The target was the endoribonuclease YbeY from Cyanophyceae, a member of a bacterial family involved in ribosomal RNA maturation.

Target sequence: MLELDCTGDLVDHALVNLPWQDWLTYWLTDLKPPLAPSYELGLRLTDDGEIQALNRDYRGQDVPTDVLAFSALEVGVPWVADAPLFLGDIVISVPTAQRQAAPGALTNELAWLAAHGLLHLLGWDHPDAPRLTQMLAKQEALLKQIGLGAPESYCE

The site combined acidic strand residues, helical segments and a largely hydrophobic loop. The binder, a 67-residue minibinder, met it with a helix, the tail that followed, and its first strand.

Starting sequence: RKYKVVRVEALELKEINGSGIWKAYFLAYLESKSGEVIEVYIEKENLTKQEAKDFRREMVRLIAALR

Modelled complex:
């Protein structure tokens, strides 16, 4: 079971109302997270200005980006038995996603970035080409679970 | 002058007796370049559920920035 905190007061609310709860639940079930009675994570859809400020303040890079992930597992937050396991939060810039997406494919791009963020929350990383290939293949598999495919020209 | 996180001991949210009133607390140990270790303890009371979740999110982001 997943408790999702999805927000997006700076963007079109139709995007916040996509079936994120169902998608992230399916993905999390496939990914076999650390065993816990339930899970929590945040998803924020936002603009370039906000994600740039987060990137500057928490990553030291004063530029917009497409997605940021802040993993509670990576930073070592201890889990309390019988409590939900908090995984952290994912932040996506809708304007950046729009620019990266093919015409009419914004939903596919947002799902791709959210899957990427979820993998990072769970400790996936891509420090070299083989790890990147594995991660991109996993992202594609996650999108297929929800009836989508990898963005055609997407390369990370 | 910069600190690194040595250990996060707790980051917990608790609803008080099912009342809709929450508390949250954070306990971590940080180390300076000189090896000095300090305890950071922050507690918030009388929160809504959303305010408690906001606190938790902010603490995770802050810890990530101190790595």
């Amino acid at each position: 079971m997943l408790e999702l905190d999805c927000t997006g007061d700076l963007v079109d609310h139709a995007l916040v109302n996509l079936p994120w709860q169902d998608w992230l639940t399916y993905w999390l079930t496939d990914l076999k997270p650390p065993l816990a009675p339930s899970y929590e994570l945040g998803l924020r859809l936002t603009d370039d200005g906000e994600i740039q400020a987060l990137n500057r303040d928490y990553r030291g890079q004063d530029v917009p980006t497409d997605v940021l992930a802040f993993s509670a597992l990576e930073v070592g937050v201890p889990w309390v038995a019988d409590a939900p396991l908090f995984l952290g939060d994912i932040v996506i810039s809708v304007p950046t996603a729009q620019r990266q997406a093919a015409p009419g494919a914004l939903t596919n791009e947002l799902a791709w970035l959210a899957a990427h963020g979820l993998l990072h929350l769970l400790g996936w990383d891509h420090p070299d080409a083989p790890r990147l290939t594995q991660m991109l293949a996993k992202q594609e598999a996650l999108l297929k679970q929800i009836g989508l495919g990898a963005p055609e020209s997407y390369c990370e | 002058r910069k600190y690194k996180v040595v250990r996060v001991e707790a980051l917990e949210l608790k609803e008080i007796n099912g009342s809709g009133i929450w508390k949250a607390y954070f306990l971590a140990y940080l180390e300076s370049k000189s090896g000095e270790v300090i305890e950071v303890y922050i507690e918030k009371e009388n929160l809504t559920k959303q305010e408690a979740k906001d606190f938790r999110r902010e603490m995770v982001r802050l810890i990530a920035a101190l790595r």

Every structure and binding outcome here came from computation, not experiment. Each variant was compared with the parent sequence, the best design up to that point. Substitutions always refer to the binder.

## Variant 1: E9D/L11F/R57A

On the first strand, Glu9 grazed target Pro78 and Leu11 lay against target Val77; in the helix, Arg57 rested on target Asp89. Swapping in E9D/L11F/R57A gave a weaker predicted binder. The strand contacts persisted, but Ala57 scarcely reached Asp89. That loss may have mattered, although the substitutions could not be separated.

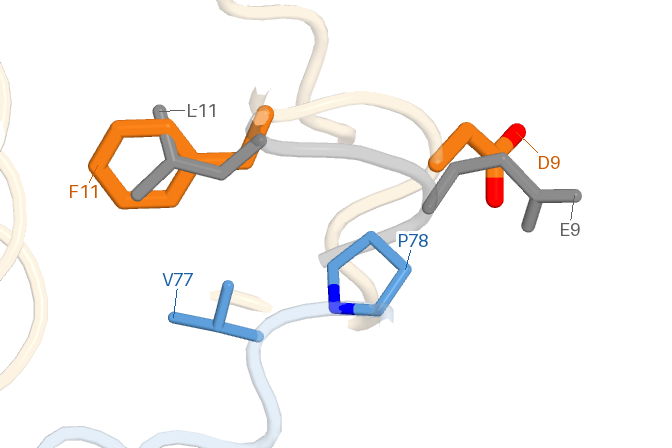
L11F and E9D beside target Val77 and Pro78, with old side chains gray, new ones orange and target residues blue. Here and below, any dashes link polar atoms that lie close in one sampled model; the text follows the consensus of the predictions, so the two can differ.

## Variant 2: A64S

Ala64, late in the helix, only brushed target Val75. Predicted binding improved after A64S, and this became the parent sequence. Ser64 hydrogen-bonded to target Arg59, and binder Glu58 gained a hydrogen bond to target Tyr58. The hydroxyl probably supplied a polar partner while adding little bulk.

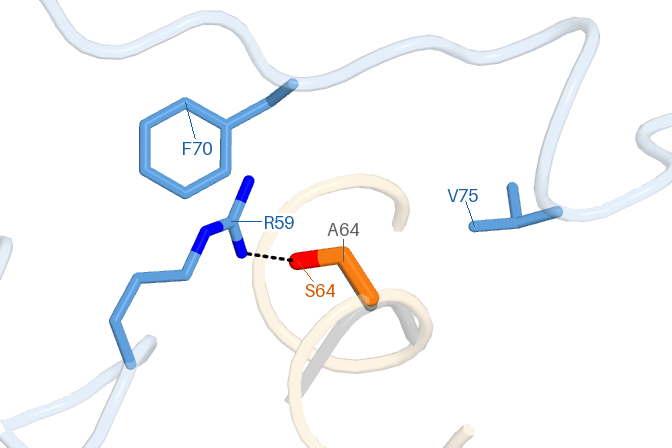
A64S with target Arg59, Phe70 and Val75.

## Variant 3: L62I/R67L

Helical Leu62 grazed target Tyr58, while the terminal Arg67 packed against target Glu74 and formed a salt bridge with it. With L62I/R67L, the binder was predicted to hold the target more firmly, and both were kept. Ile62 remained peripheral, while Leu67 lay against target Glu74 and Val75. Hydrophobic contact may have outweighed the lost ion pair, though neither substitution was tested alone.

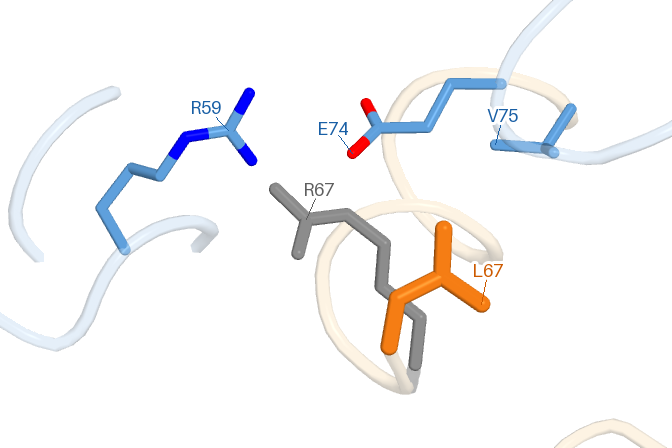
R67L with target Arg59, Glu74 and Val75.

## Variant 4: R56P/A65G

In the helix, Arg56 paired with target Glu40 and lay on target Phe86, and Ala65 sat against target Tyr58. The modelled outcome of R56P/A65G was a large loss. Pro56 made no lasting contact, Gly65 barely reached the target, and the strand lost contacts with target Val77 and Val80. Proline and glycine both tend to destabilize helices, which may have compounded the damage.

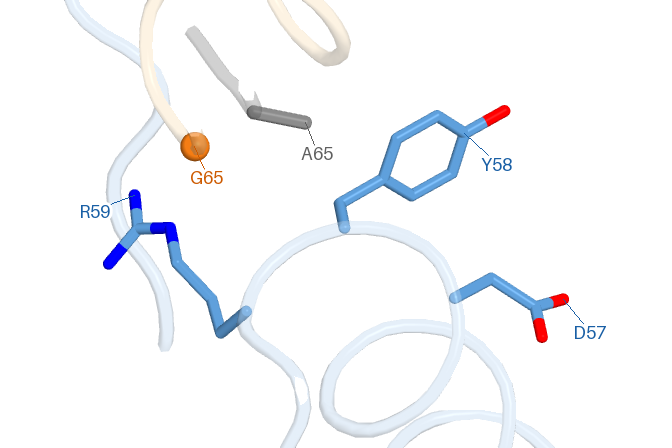
A65G with target Asp57, Tyr58 and Arg59.

## Variant 5: V8Y/K53A/L67F

Strand residue Val8 touched target Val77 and Pro78, helical Lys53 bridged target Glu3 and Asp5, and Leu67 covered target Glu74 and Val75. Introducing V8Y/K53A/L67F left a much weaker predicted binder. Tyr8 traded Val77 for target Val75 and Gly76, Phe67 kept only Val75, and Ala53 lost contact. Removing a positive charge from an acidic patch was a plausible contributor.

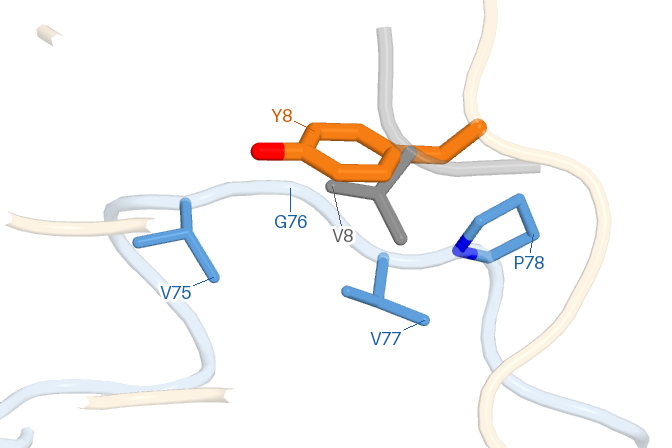
V8Y with target Val75, Gly76, Val77 and Pro78.

## Variant 6: R61M

From the helix, Arg61 lay against target Leu54, Tyr58 and Phe70 and formed a salt bridge with target Asp89. Computed binding fell after R61M. Met61 preserved the packing but not the salt bridge, and binder Glu58 lost its hydrogen bond. The position apparently wanted both a long aliphatic stem and a charged tip.

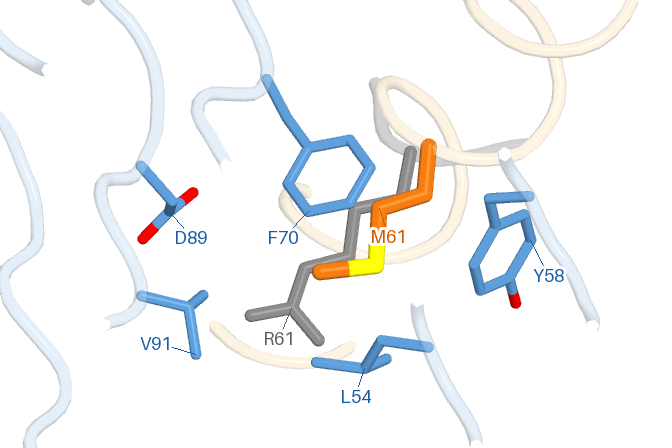
R61M with target Leu54, Tyr58, Phe70, Asp89 and Val91.

## Variant 7: K49E/I63R

Near opposite ends of the helix, Lys49 paired with target Glu3 and Ile63 touched target Val75. With K49E/I63R, the predicted hold was far weaker. No reliable binding arrangement emerged, so contacts could not be read. Glutamate facing glutamate, or arginine against a hydrophobic patch, could each have been responsible.

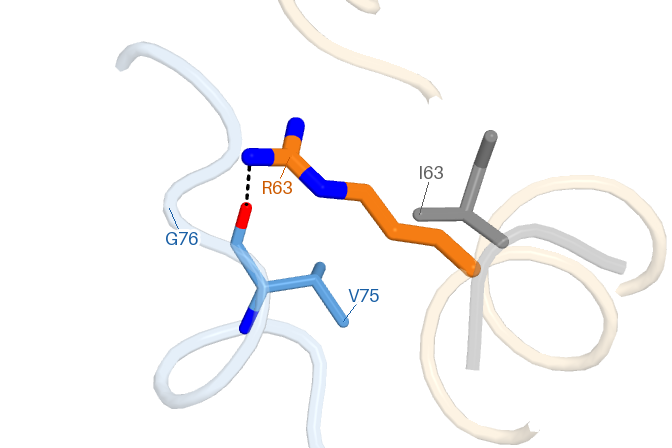
I63R with target Val75 and Gly76.

## Variant 8: E12S/R56M/R57Y

Strand residue Glu12 touched target Val80, Arg56 engaged target Glu40 and Phe86, and Arg57 rested on target Asp89. The predicted result of E12S/R56M/R57Y was a large loss. Ser12 lost contact and Met56 kept only Phe86, while Tyr57 hydrogen-bonded to target Asp5 and lay against Gly42, Phe86 and Asp89. Those contacts apparently could not offset the other changes, including removal of both arginines from an acidic surface.

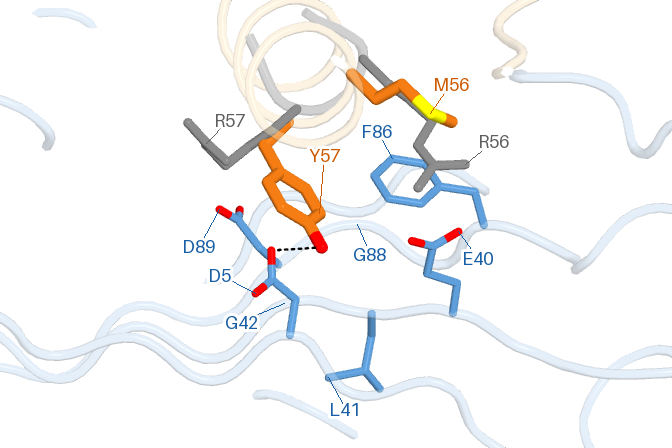
R57Y and R56M with target Asp5, Glu40, Phe86 and Asp89.

## Variant 9: R56N/E58I/L67M

Arg56 paired with target Glu40, binder Glu58 hydrogen-bonded to target Tyr58, and Leu67 covered target Glu74 and Val75. Swapping in R56N/E58I/L67M made the binder much weaker in the prediction. Met67 kept leucine's contacts, but Asn56 touched target Val77 instead and Ile58 disengaged. Binder Lys53 shifted from target Glu3 to Glu40, suggesting a disturbed charge network.

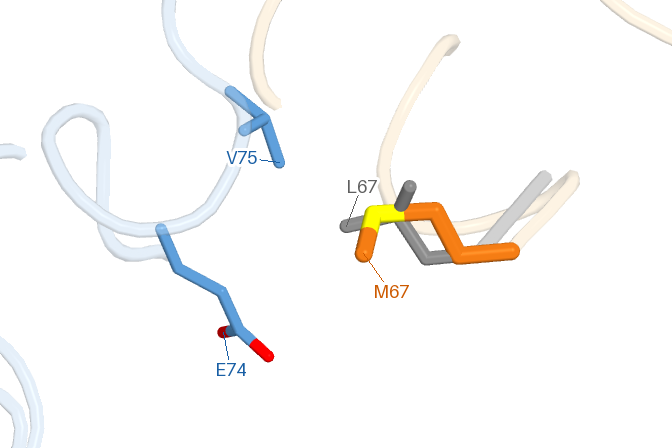
L67M with target Glu74 and Val75.

## Variant 10: V8M/E58Y

Val8 sat against target Val77 and Pro78, and binder Glu58 bonded to target Tyr58. Expected binding dropped after V8M/E58Y. Met8 spread along the target loop from Val75 to Pro78, but the binder's new tyrosine found no steady partner. The broader packing may not have repaid the lost hydrogen bond.

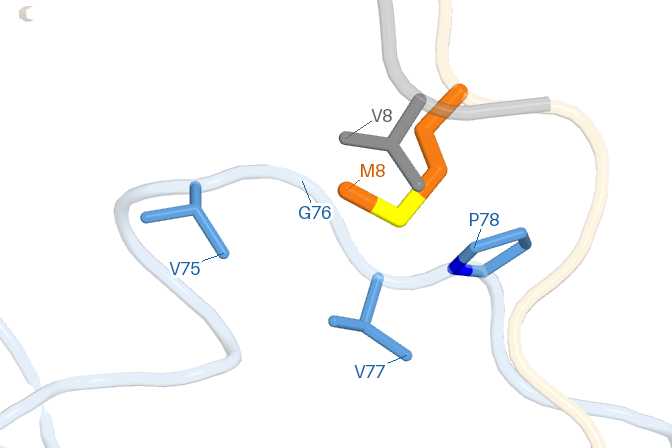
V8M with target Val75, Gly76, Val77 and Pro78.

## Variant 11: V8Q/V60M/S64T

Val8 touched the target loop, helical Val60 nestled against target Phe70, Ala72 and Phe86, and Ser64 bonded to target Arg59. With V8Q/V60M/S64T, the modelled grip was far weaker. Gln8 kept valine's contacts, Met60 exchanged Phe70 for target Val75 and Val77, and Thr64 lost the hydrogen bond. Larger side chains may have crowded this face of the helix.

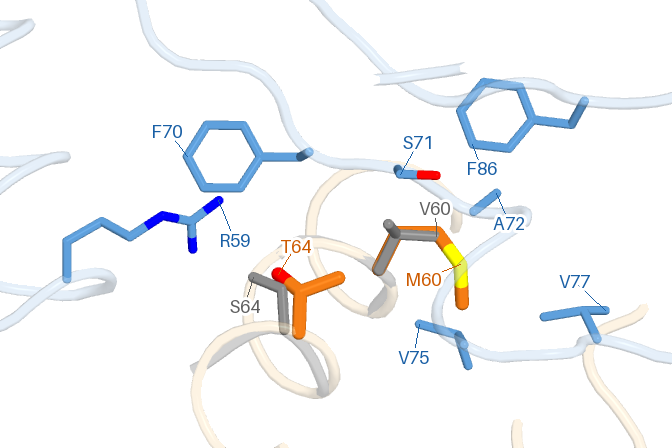
V60M and S64T with target Arg59, Phe70, Ala72 and Phe86.

## Variant 12: R57I

Arg57 lay against target Asp89. The computed outcome of R57I was a large loss. Ile57 touched target Phe70 and Asp89, but the binder shifted, breaking the salt bridge from binder Lys53 to target Glu3 and bringing binder Asp54 near the like-charged target Glu50. A branched, uncharged side chain seemed poorly suited to this acidic neighborhood.

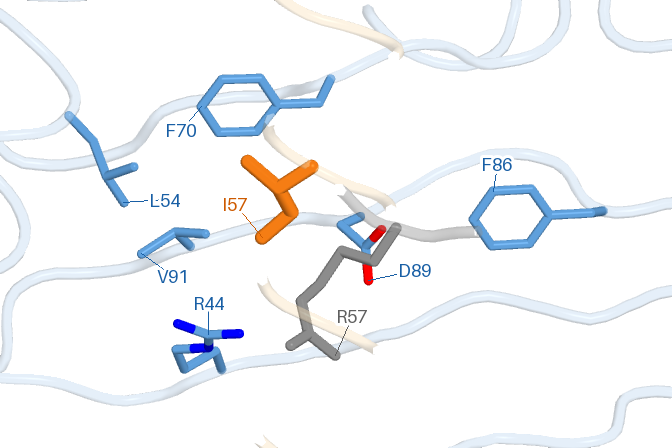
R57I with target Arg44, Phe70, Phe86 and Asp89.

## Variant 13: K23E/L27H/I63M

Lys23 and Leu27, on the second strand, had no steady target contact, while Ile63 touched target Val75. Swapping in K23E/L27H/I63M gave a stronger predicted binder, which became the parent sequence. Glu23 and His27 stayed off the interface, and Met63 still touched Val75. Flexible methionine may have fitted better, but the contacts did not explain the gain.

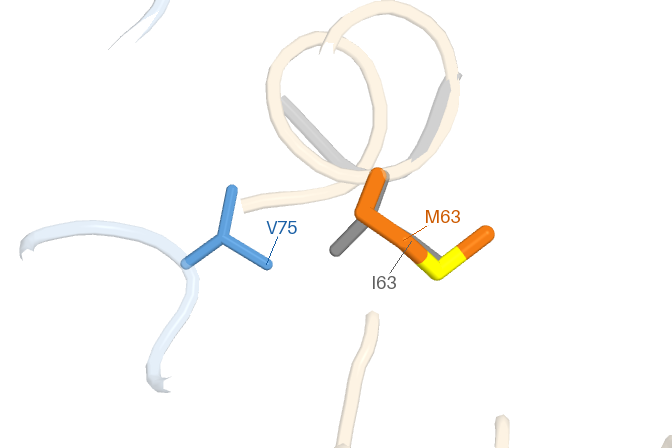
I63M with target Val75.

## Variant 14: E12I

Glu12 rested against target Val80. Predicted binding was essentially unchanged after E12I, and the parent sequence was retained. Ile12 only skimmed Val80, suggesting that this contact contributed little.

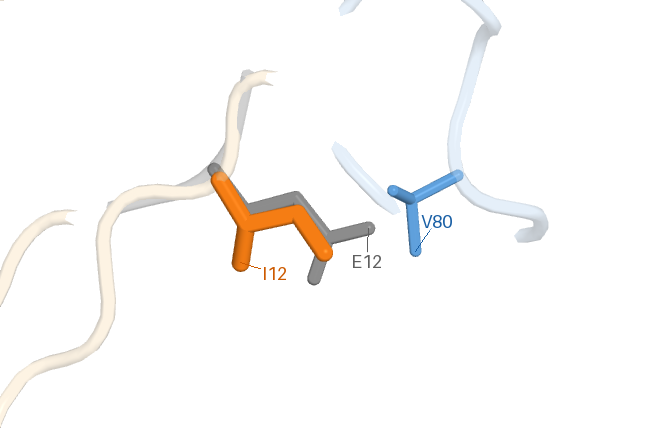
E12I with target Val80.

## Variant 15: E9F/R61L/I62V

Glu9 and Ile62 grazed target Pro78 and Tyr58 respectively, while Arg61 combined packing with its salt bridge to target Asp89. With E9F/R61L/I62V, the binder was expected to hold much less firmly. Phe9 and Val62 stayed marginal, and Leu61 lost target Leu54 and Asp89. Given the R61M result, losing the arginine was the likeliest cause.

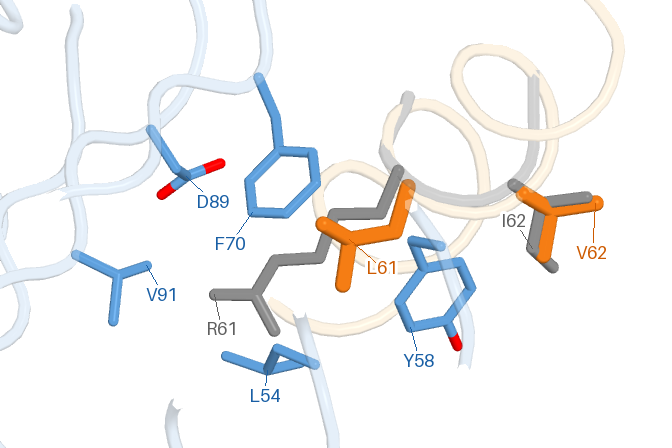
R61L and I62V with target Leu54, Tyr58, Phe70 and Asp89.

## Variant 16: R56L

Arg56 engaged target Glu40 and Phe86. The predicted effect of R56L was a loss. Leu56 kept Phe86 but gave up Glu40, and a new salt bridge from binder Arg57 to target Asp5 did not compensate. This single substitution pointed to the value of the charge, consistent with the earlier replacements here.

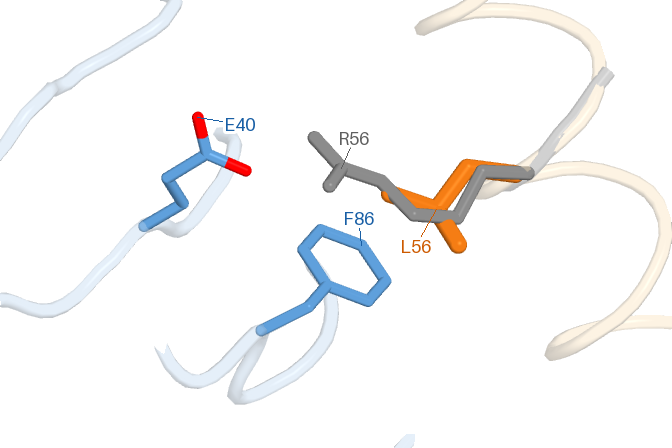
R56L with target Glu40 and Phe86.

## Variant 17: E9R/L11F

Glu9 skimmed target Pro78, and Leu11 lay against target Val77. Introducing E9R/L11F left a weaker predicted binder. Both positions kept their contacts, though binder Glu12 lost target Val80 and binder Lys53 lost its packing against target Asp5. Both variants containing L11F fared worse, hinting that the ring was too bulky, but it was never tested alone.

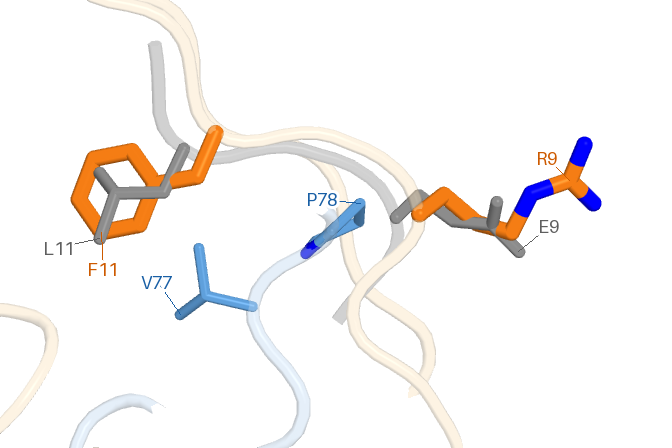
L11F and E9R with target Val77 and Pro78.

## The final design

The best design was variant 13, carrying K23E/L27H/L62I/I63M/A64S/R67L. Its predicted binding was far better than the starting design's, and its interface was modelled with confidence.

Final sequence: RKYKVVRVEALELKEINGSGIWEAYFHAYLESKSGEVIEVYIEKENLTKQEAKDFRREMVRIMSALL

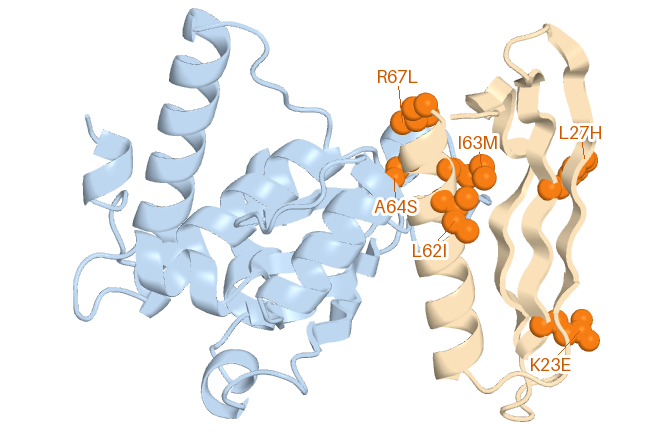
The final complex, with the target pale blue, the binder pale orange and side chains that differ from the start as orange spheres.

The predictions favored a helix presenting positive charge to the target's acidic residues. Single substitutions supported binder Arg56 at target Glu40 and Phe86, Arg57 beside Asp89, and Arg61 reaching Asp89 across Leu54, Tyr58 and Phe70. Binder Lys49 and Lys53, facing target Glu3 and Asp5, fitted the same pattern on less direct evidence.

Further along, the models favored a small hydroxyl, Ser64, for target Arg59. The best design also had compact Val60 against target Phe70, Glu58 bonded to target Tyr58, and aliphatic residues at binder positions 8, 11, 63 and 67 against the target's Val75 to Pro78 stretch. The predictions argued against trading the helix's salt bridges for hydrophobic contact and, more tentatively, against helix-breaking residues or extra bulk at positions 8, 11, 60 and 64.